Q: A tyrosine sits on a strand of bacterial D-aminoacyl-tRNA deacylase, facing a 93-residue minibinder. What does this site want?

Target: MKAVIQTVHDARVTVDNNVVGQIKDGMLIYFGVAKNDEERDVIPFFDKILKMRIFKDENQRMNLNLKSVNGSILLVSQFTLETNIYAGNRPSLDSAAPGEKAKLFYEKAIQYLKDLGYEVSTGVFGAHMMVSYVNDGPETFVLDSRDLFK

Starting binder: GNRIRVEAREVLSAKIDDAEHNYLVFLQVKNGNVALFLLFADGTLVEGSAVNIADDFDEDGEATKIFEIKQEVKVGDEWVDVDLKVRATFKRS

Here is the predicted structure of the unmutated complex.
Amino acid sequence: MKAVIQTVHDARVTVDNNVVGQIKDGMLIYFGVAKNDEERDVIPFFDKILKMRIFKDENQRMNLNLKSVNGSILLVSQFTLETNIYAGNRPSLDSAAPGEKAKLFYEKAIQYLKDLGYEVSTGVFGAHMMVSYVNDGPETFVLDSRDLFK
Amino acid sequence: GNRIRVEAREVLSAKIDDAEHNYLVFLQVKNGNVALFLLFADGTLVEGSAVNIADDFDEDGEATKIFEIKQEVKVGDEWVDVDLKVRATFKRS
């Protein structure tokens, strides 16, 4: 599993010009599932994300985690964002997990985060989503379950 | 304020010679500098050149810019040719 995490303000997801999910302040998480990922790793993966000290304190140092800033989560499922148009006339998602597996992991993550008491907003799984946000001084972080759970 | 919002991004063209991996394409905005990133499933991260967009905003506070990654990248044990173009729209309030 992979995540790209950005600290954001006023983040939203739009599908067909309708806002389907939004948060004020917190984490925007792009969540990707590979075909060989294991379901048992979903919860530990998000536990690592929640512990990350990526929010600035009063001294402008990244010392605070999401809970410390009372931040919200905008969780977006993403398999692939580009197509190989030079190899053919149709988009290909050959390296992505089967849609059923990716949806299962995504739904498990949402439920877990909500059970912990976080405000979780989401996109629409499988939809073409437009993501809009204000970046707050702005680190982008990449997390990979294969590096965490050897 | 002078915060920059990423309003939209659109992949204009993509050639990535790696059919077995997820791709994540995202933008990072820092102090008016914007860089395009490509993340492969094996964890390889490709960073495009940063482009300052501070002077690109019109009177309505909107800017549109094309970002490119064109390079050969080692992904696992293979060399992958990347040719990616992304158009992004920004709003400054």

A: Nothing here is measured; structures and binding outcomes alike are predictions. That tyrosine is the target's Tyr133, which pairs backbones with Val6 on the binder's first strand. Each variant mutates the working design, meaning the best binder so far.

Q: Is tyrosine 23 to methionine, with glutamine 28 to glutamate and alanine 41 to serine, a predicted upgrade or downgrade?

A: An upgrade, and all three carry forward. On the third strand, Met23 and Glu28 turn glancing contacts into packing against target Thr80 and Thr140. Loop residue Ser41 retains backbone hydrogen bonds to target Lys2 and Arg146 and adds contact with Ala34. A snugger fit may explain their joint gain.

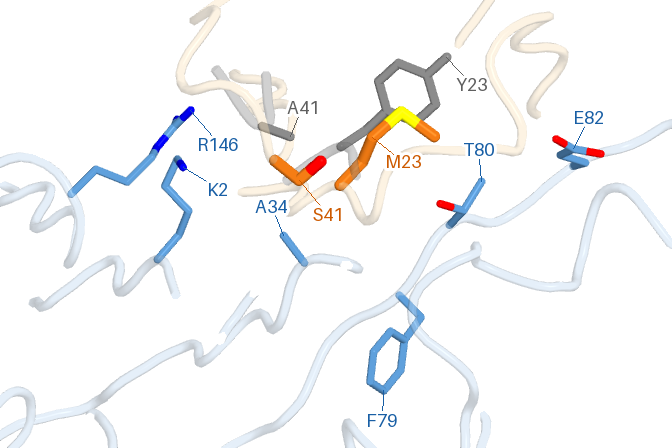
Alanine 41 to serine and tyrosine 23 to methionine, old side chains gray and new orange, with target Lys2, Ala34 and Thr80 in blue. Only one of the repeated predictions is pictured each time, with dashes for its possible hydrogen bonds; the text counts only contacts that most of the models share.

Q: Where do predictions place isoleucine 4 to asparagine, glutamate 7 to histidine and methionine 23 to glutamate?

A: Far behind the working design, with no reliable placement on the target. First-strand Ile4 and Glu7 only graze it beforehand, while Met23 rests against target Thr80. A charge may suit that contact poorly.

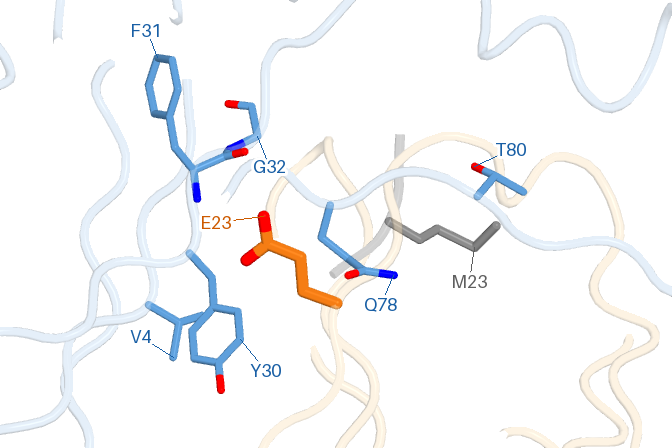
Methionine 23 to glutamate, overlaid on the earlier pose, with target Gln78 and Thr80.

Q: Rank alanine 14 to phenylalanine plus phenylalanine 26 to leucine against the working design.

A: The working design is predicted to bind far more strongly, and the variant's position is uncertain. Third-strand Phe26 lies against target Val4 and Thr140, which leucine may cover less well. Added bulk at lightly touching Ala14 could also interfere.

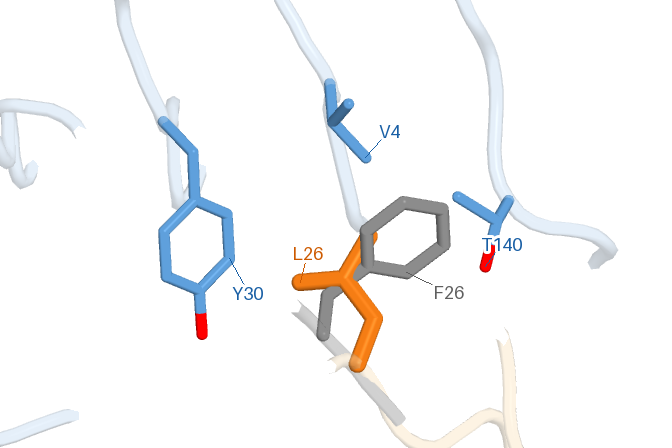
Phenylalanine 26 to leucine, with target Val4, Tyr30 and Thr140.

Q: Arginine 9 to phenylalanine, glutamate 20 to leucine, asparagine 22 to isoleucine and glycine 43 to glutamine: keep or toss?

A: Toss; predicted binding worsens sharply, and no convincing complex emerges. Third-strand Asn22 hydrogen-bonds to the backbone of target Val33, which an isoleucine side chain cannot do. The other three original residues only skim the target, though their replacements may contribute.

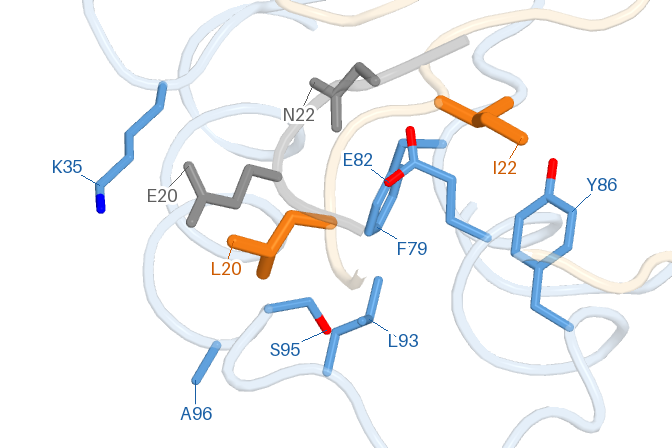
Asparagine 22 to isoleucine and glutamate 20 to leucine, with target Lys35 and Phe79.

Q: I'm considering ordering valine 6 to alanine, arginine 9 to lysine, leucine 39 to arginine and serine 41 to threonine. Is expected binding better or worse?

A: Much worse, with no dependable pose. Alanine offers target Tyr133 less surface than Val6 does. Fourth-strand Leu39 leans on target Lys2, so arginine there could bring like charges together.

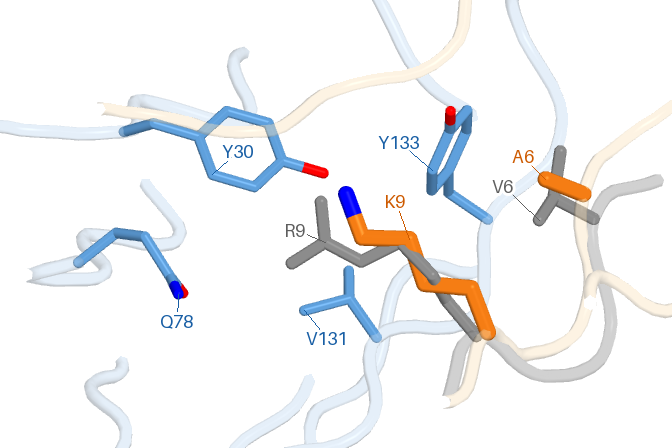
Arginine 9 to lysine and valine 6 to alanine, overlaid on the earlier pose, with target Val131 and Tyr133.

Q: Upgrade or downgrade: glutamate 20 to lysine, methionine 23 to leucine and serine 41 to proline?

A: A predicted downgrade. The binder shifts, and Leu23 loses the packing against target Thr80. Pro41 keeps the bond to target Lys2 but gives up Arg146 and Ala34, while Lys20 stays peripheral. Binder Asn22 also loses its hydrogen bond, so several losses may add up.

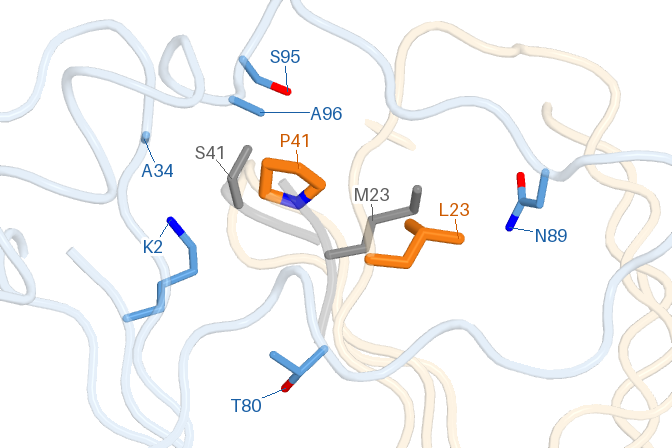
Serine 41 to proline and methionine 23 to leucine, with target Lys2, Ala34 and Thr80.

Q: Where does arginine 9 to proline plus glutamate 10 to isoleucine stand?

A: Ahead in the predictions, and both carry forward. Pro9, ending the first strand, settles against target Met130, which Arg9 only brushes. In the adjoining loop, Glu10 touches that same methionine, whereas Ile10 reaches target Val13, Val76, Met129 and Val131 and pairs backbones with Met129. This greasy patch plausibly prefers a nonpolar partner. The pose shifts, giving binder Arg5 a salt bridge to target Asp10 while binder Ser41 and Asp42 lose contacts.

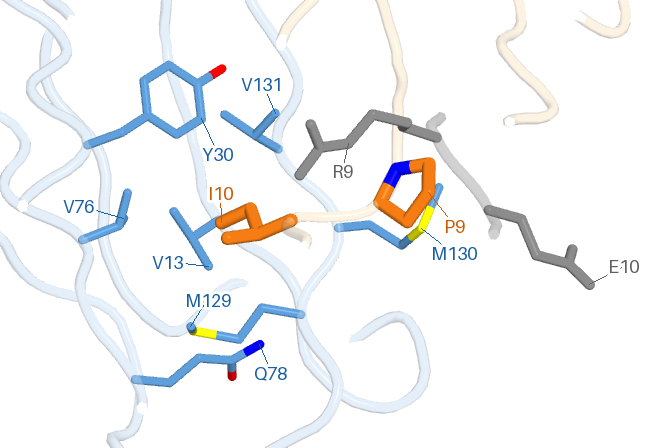
Glutamate 10 to isoleucine and arginine 9 to proline, the old binder overlaid on the new pose, with target Val13, Val76, Met129 and Met130.

Q: Which is computed to bind more strongly, the working design or isoleucine 4 to lysine, alanine 8 to isoleucine, valine 29 to asparagine and leucine 39 to threonine?

A: The working design, by far; the variant finds no clear position. Ile4 and Ala8 pair backbones with target Asn135 and Val131, and their replacements might disturb that alignment. Threonine also offers target Lys2 less surface than Leu39.

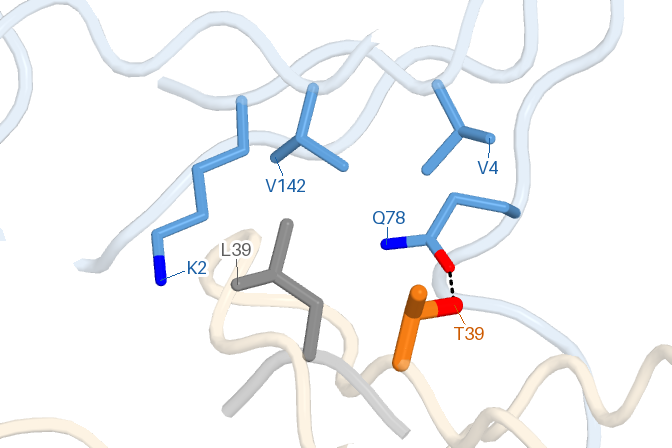
Leucine 39 to threonine, with target Lys2 and Val142.

Q: Alanine 8 to serine and valine 29 to alanine: keep or toss?

A: Toss; modelled binding falls steeply. Yet Ser8 retains the pairing with target Val131, and third-strand Ala29 gains a backbone hydrogen bond to target Asn135, which Val29 merely grazes. The contacts don't explain this loss.

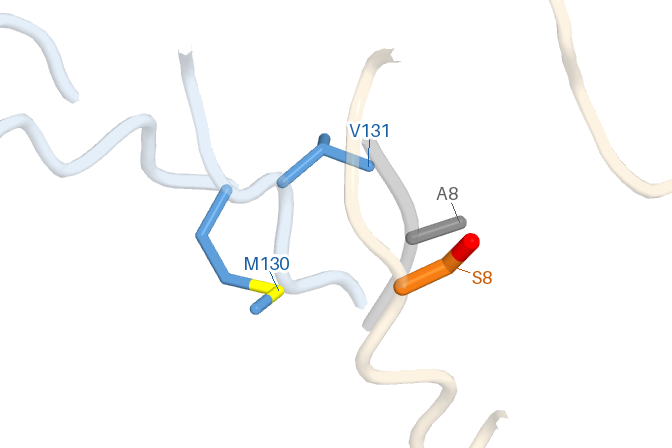
Alanine 8 to serine, with target Met130 and Val131.

Q: Before I order isoleucine 10 to phenylalanine, leucine 12 to histidine and glutamate 28 to glutamine, is predicted binding better or worse?

A: Far worse. Phe10 stays on the hydrophobic patch and reaches target Tyr30, but loses Val13 and the backbone bond to Met129, suggesting the ring fits awkwardly. Gln28 trades packing against target Thr140 for a bond to Pro138's backbone. Position 12 makes no lasting contact either way.

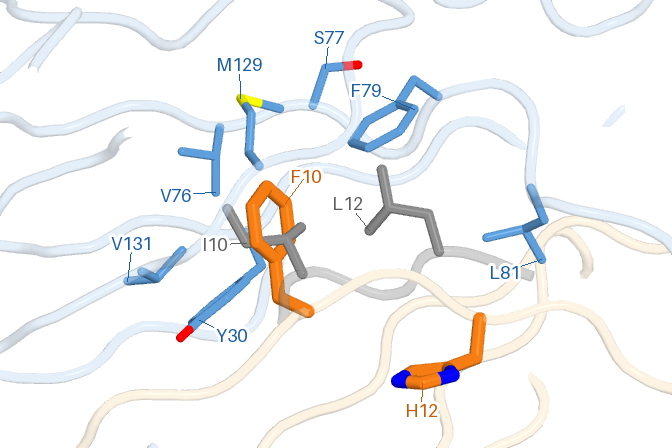
Isoleucine 10 to phenylalanine and leucine 12 to histidine, with target Tyr30, Val76 and Met129.

Q: Is valine 6 to glutamine, with alanine 14 to threonine and valine 29 to alanine, an upgrade or a downgrade?

A: A large predicted downgrade, without a trustworthy pose. Polar glutamine may suit target Tyr133's ring less than valine does. Binder Ala14 has no steady contact to lose, but Ala29 also appears in an earlier losing variant, so position 6 cannot take sole blame.

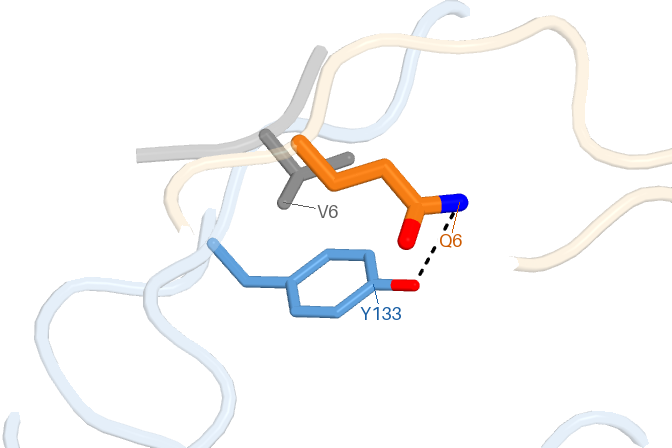
Valine 6 to glutamine, with target Tyr133.

Q: Where do glutamate 28 to serine, valine 29 to glutamate and serine 41 to proline leave the binder?

A: Behind the working design in predicted binding. Ser28 replaces packing with a hydrogen bond to target Thr140, Glu29 gains one to target Asn135, and position 41 stays marginal. The pose shifts, restoring binder Asp42's bond to target Arg146 but parting binder Arg3 from target His9. The lost packing may outweigh the new bonds.

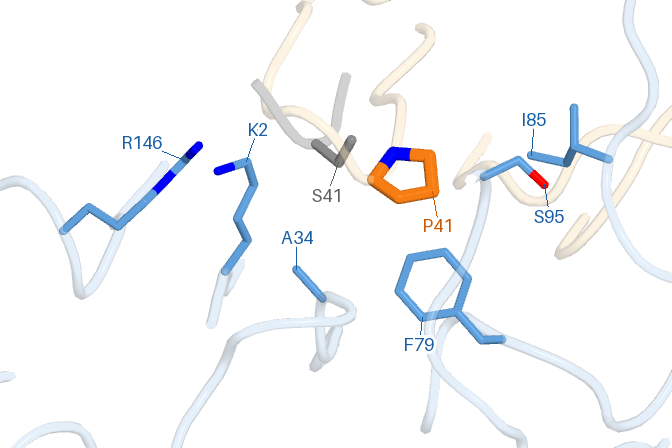
Serine 41 to proline, with target Lys2 and Ala34.

Q: Rank arginine 3 to isoleucine, alanine 8 to lysine, leucine 27 to serine and valine 29 to arginine against the working design.

A: The working design is modelled as far stronger, and the variant cannot be placed reliably. Loop residue Arg3 lies against target His9 and Val134 and forms a salt bridge with Asp136, which isoleucine cannot supply. The backbone bonds from Ala8 and Leu27 to target Val131 and Gln6 may suffer too.

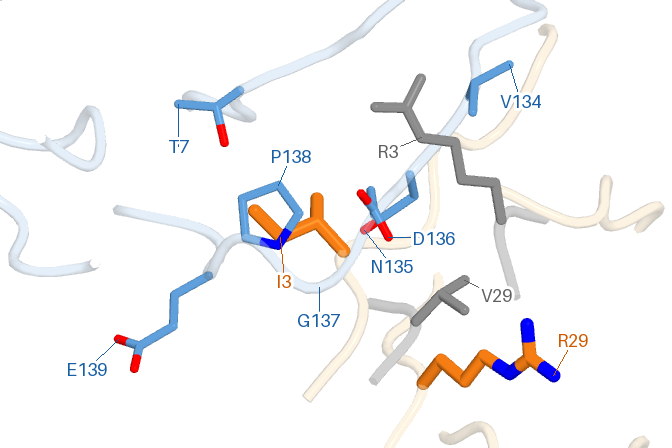
Arginine 3 to isoleucine and valine 29 to arginine, overlaid on the earlier pose, with target Val134, Asp136 and Pro138.

Q: Alanine 8 to methionine, leucine 27 to valine, alanine 63 to leucine and glutamate 78 to arginine: keep or toss?

A: Keep all four; predicted binding improves. Met8 and Val27 preserve the backbone bonds to target Val131 and Gln6, while binder positions 63 and 78 remain without steady contact. Binder Arg3 gains a hydrogen bond to target His9. The contacts explain little, though the new residues may favor the binder's strands.

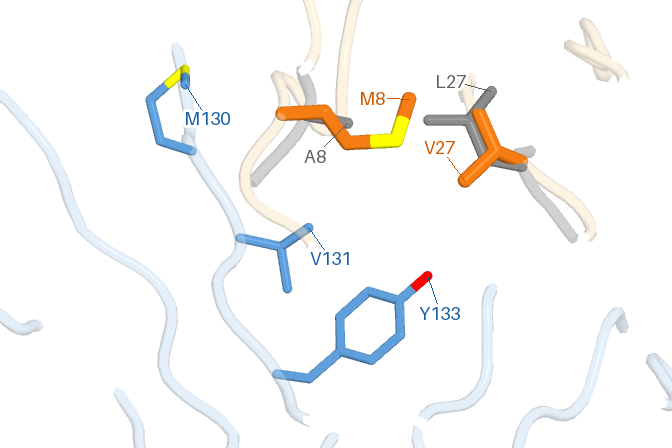
Alanine 8 to methionine and leucine 27 to valine, with target Met130, Val131 and Tyr133.

Q: If I order arginine 5 to glutamate, glutamate 20 to lysine and leucine 39 to histidine, should I expect better or worse binding?

A: Expect much worse. First-strand Arg5 bonds to target Asp10 and Ser132 and lies against Tyr133 and Val134. Glu5 retains only the Val134 contact, perhaps because Asp10 repels it. Binder Arg3 also leaves target His9 and packs against Asp136. His39 still meets target Lys2, and Lys20 hardly engages.

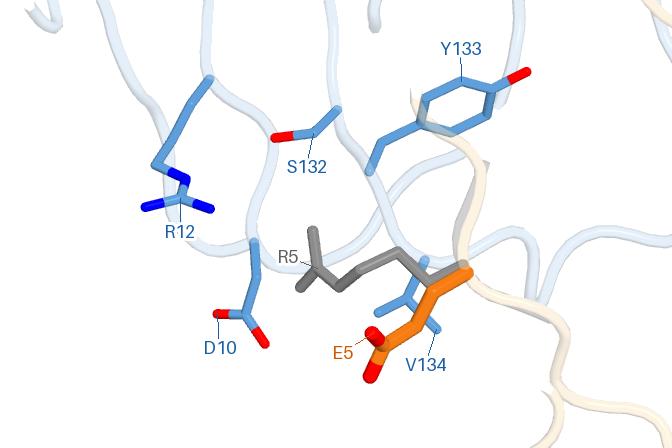
Arginine 5 to glutamate, with target Asp10, Arg12, Ser132 and Val134.

Q: Which design comes out best overall?

A: The working design with all nine retained mutations, predicted to bind far better than the start: GNRIRVEMPIVLSAKIDDAEHNMLVFVEVKNGNVALFLLFSDGTLVEGSAVNIADDFDEDGELTKIFEIKQEVKVGDRWVDVDLKVRATFKRS

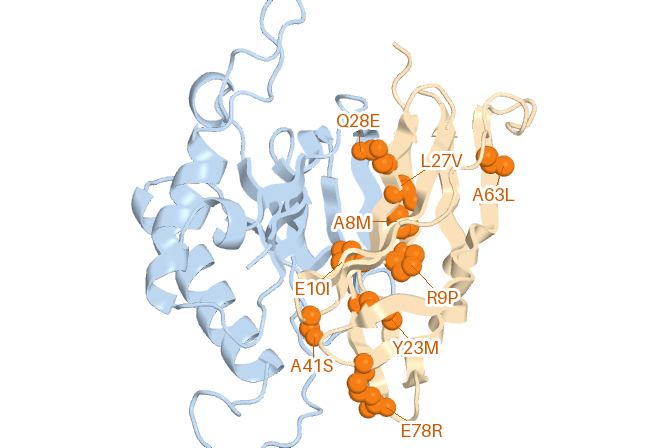
The final complex, target pale blue and binder pale orange, with side chains that differ from the start as orange spheres.

Q: So what does this target want?

A: The predictions favor a strand pairing binder positions 4, 6, 8 and 10 with target Asn135, Tyr133, Val131 and Met129. Along it, they favor arginines at 3 and 5 beside target His9 and Asp10, valine at 6 against the tyrosine, and Pro9 with aliphatic Ile10 at the hydrophobic patch. Aromatic Phe26 covers target Val4 and Thr140, and nonpolar Leu39 meets target Lys2.

They disfavor variants with an acid at binder position 5, a smaller or polar residue at 6, a ring at 10, proline at 41 or a replacement for Val29. Every mutation comes with others, so each preference remains an inference.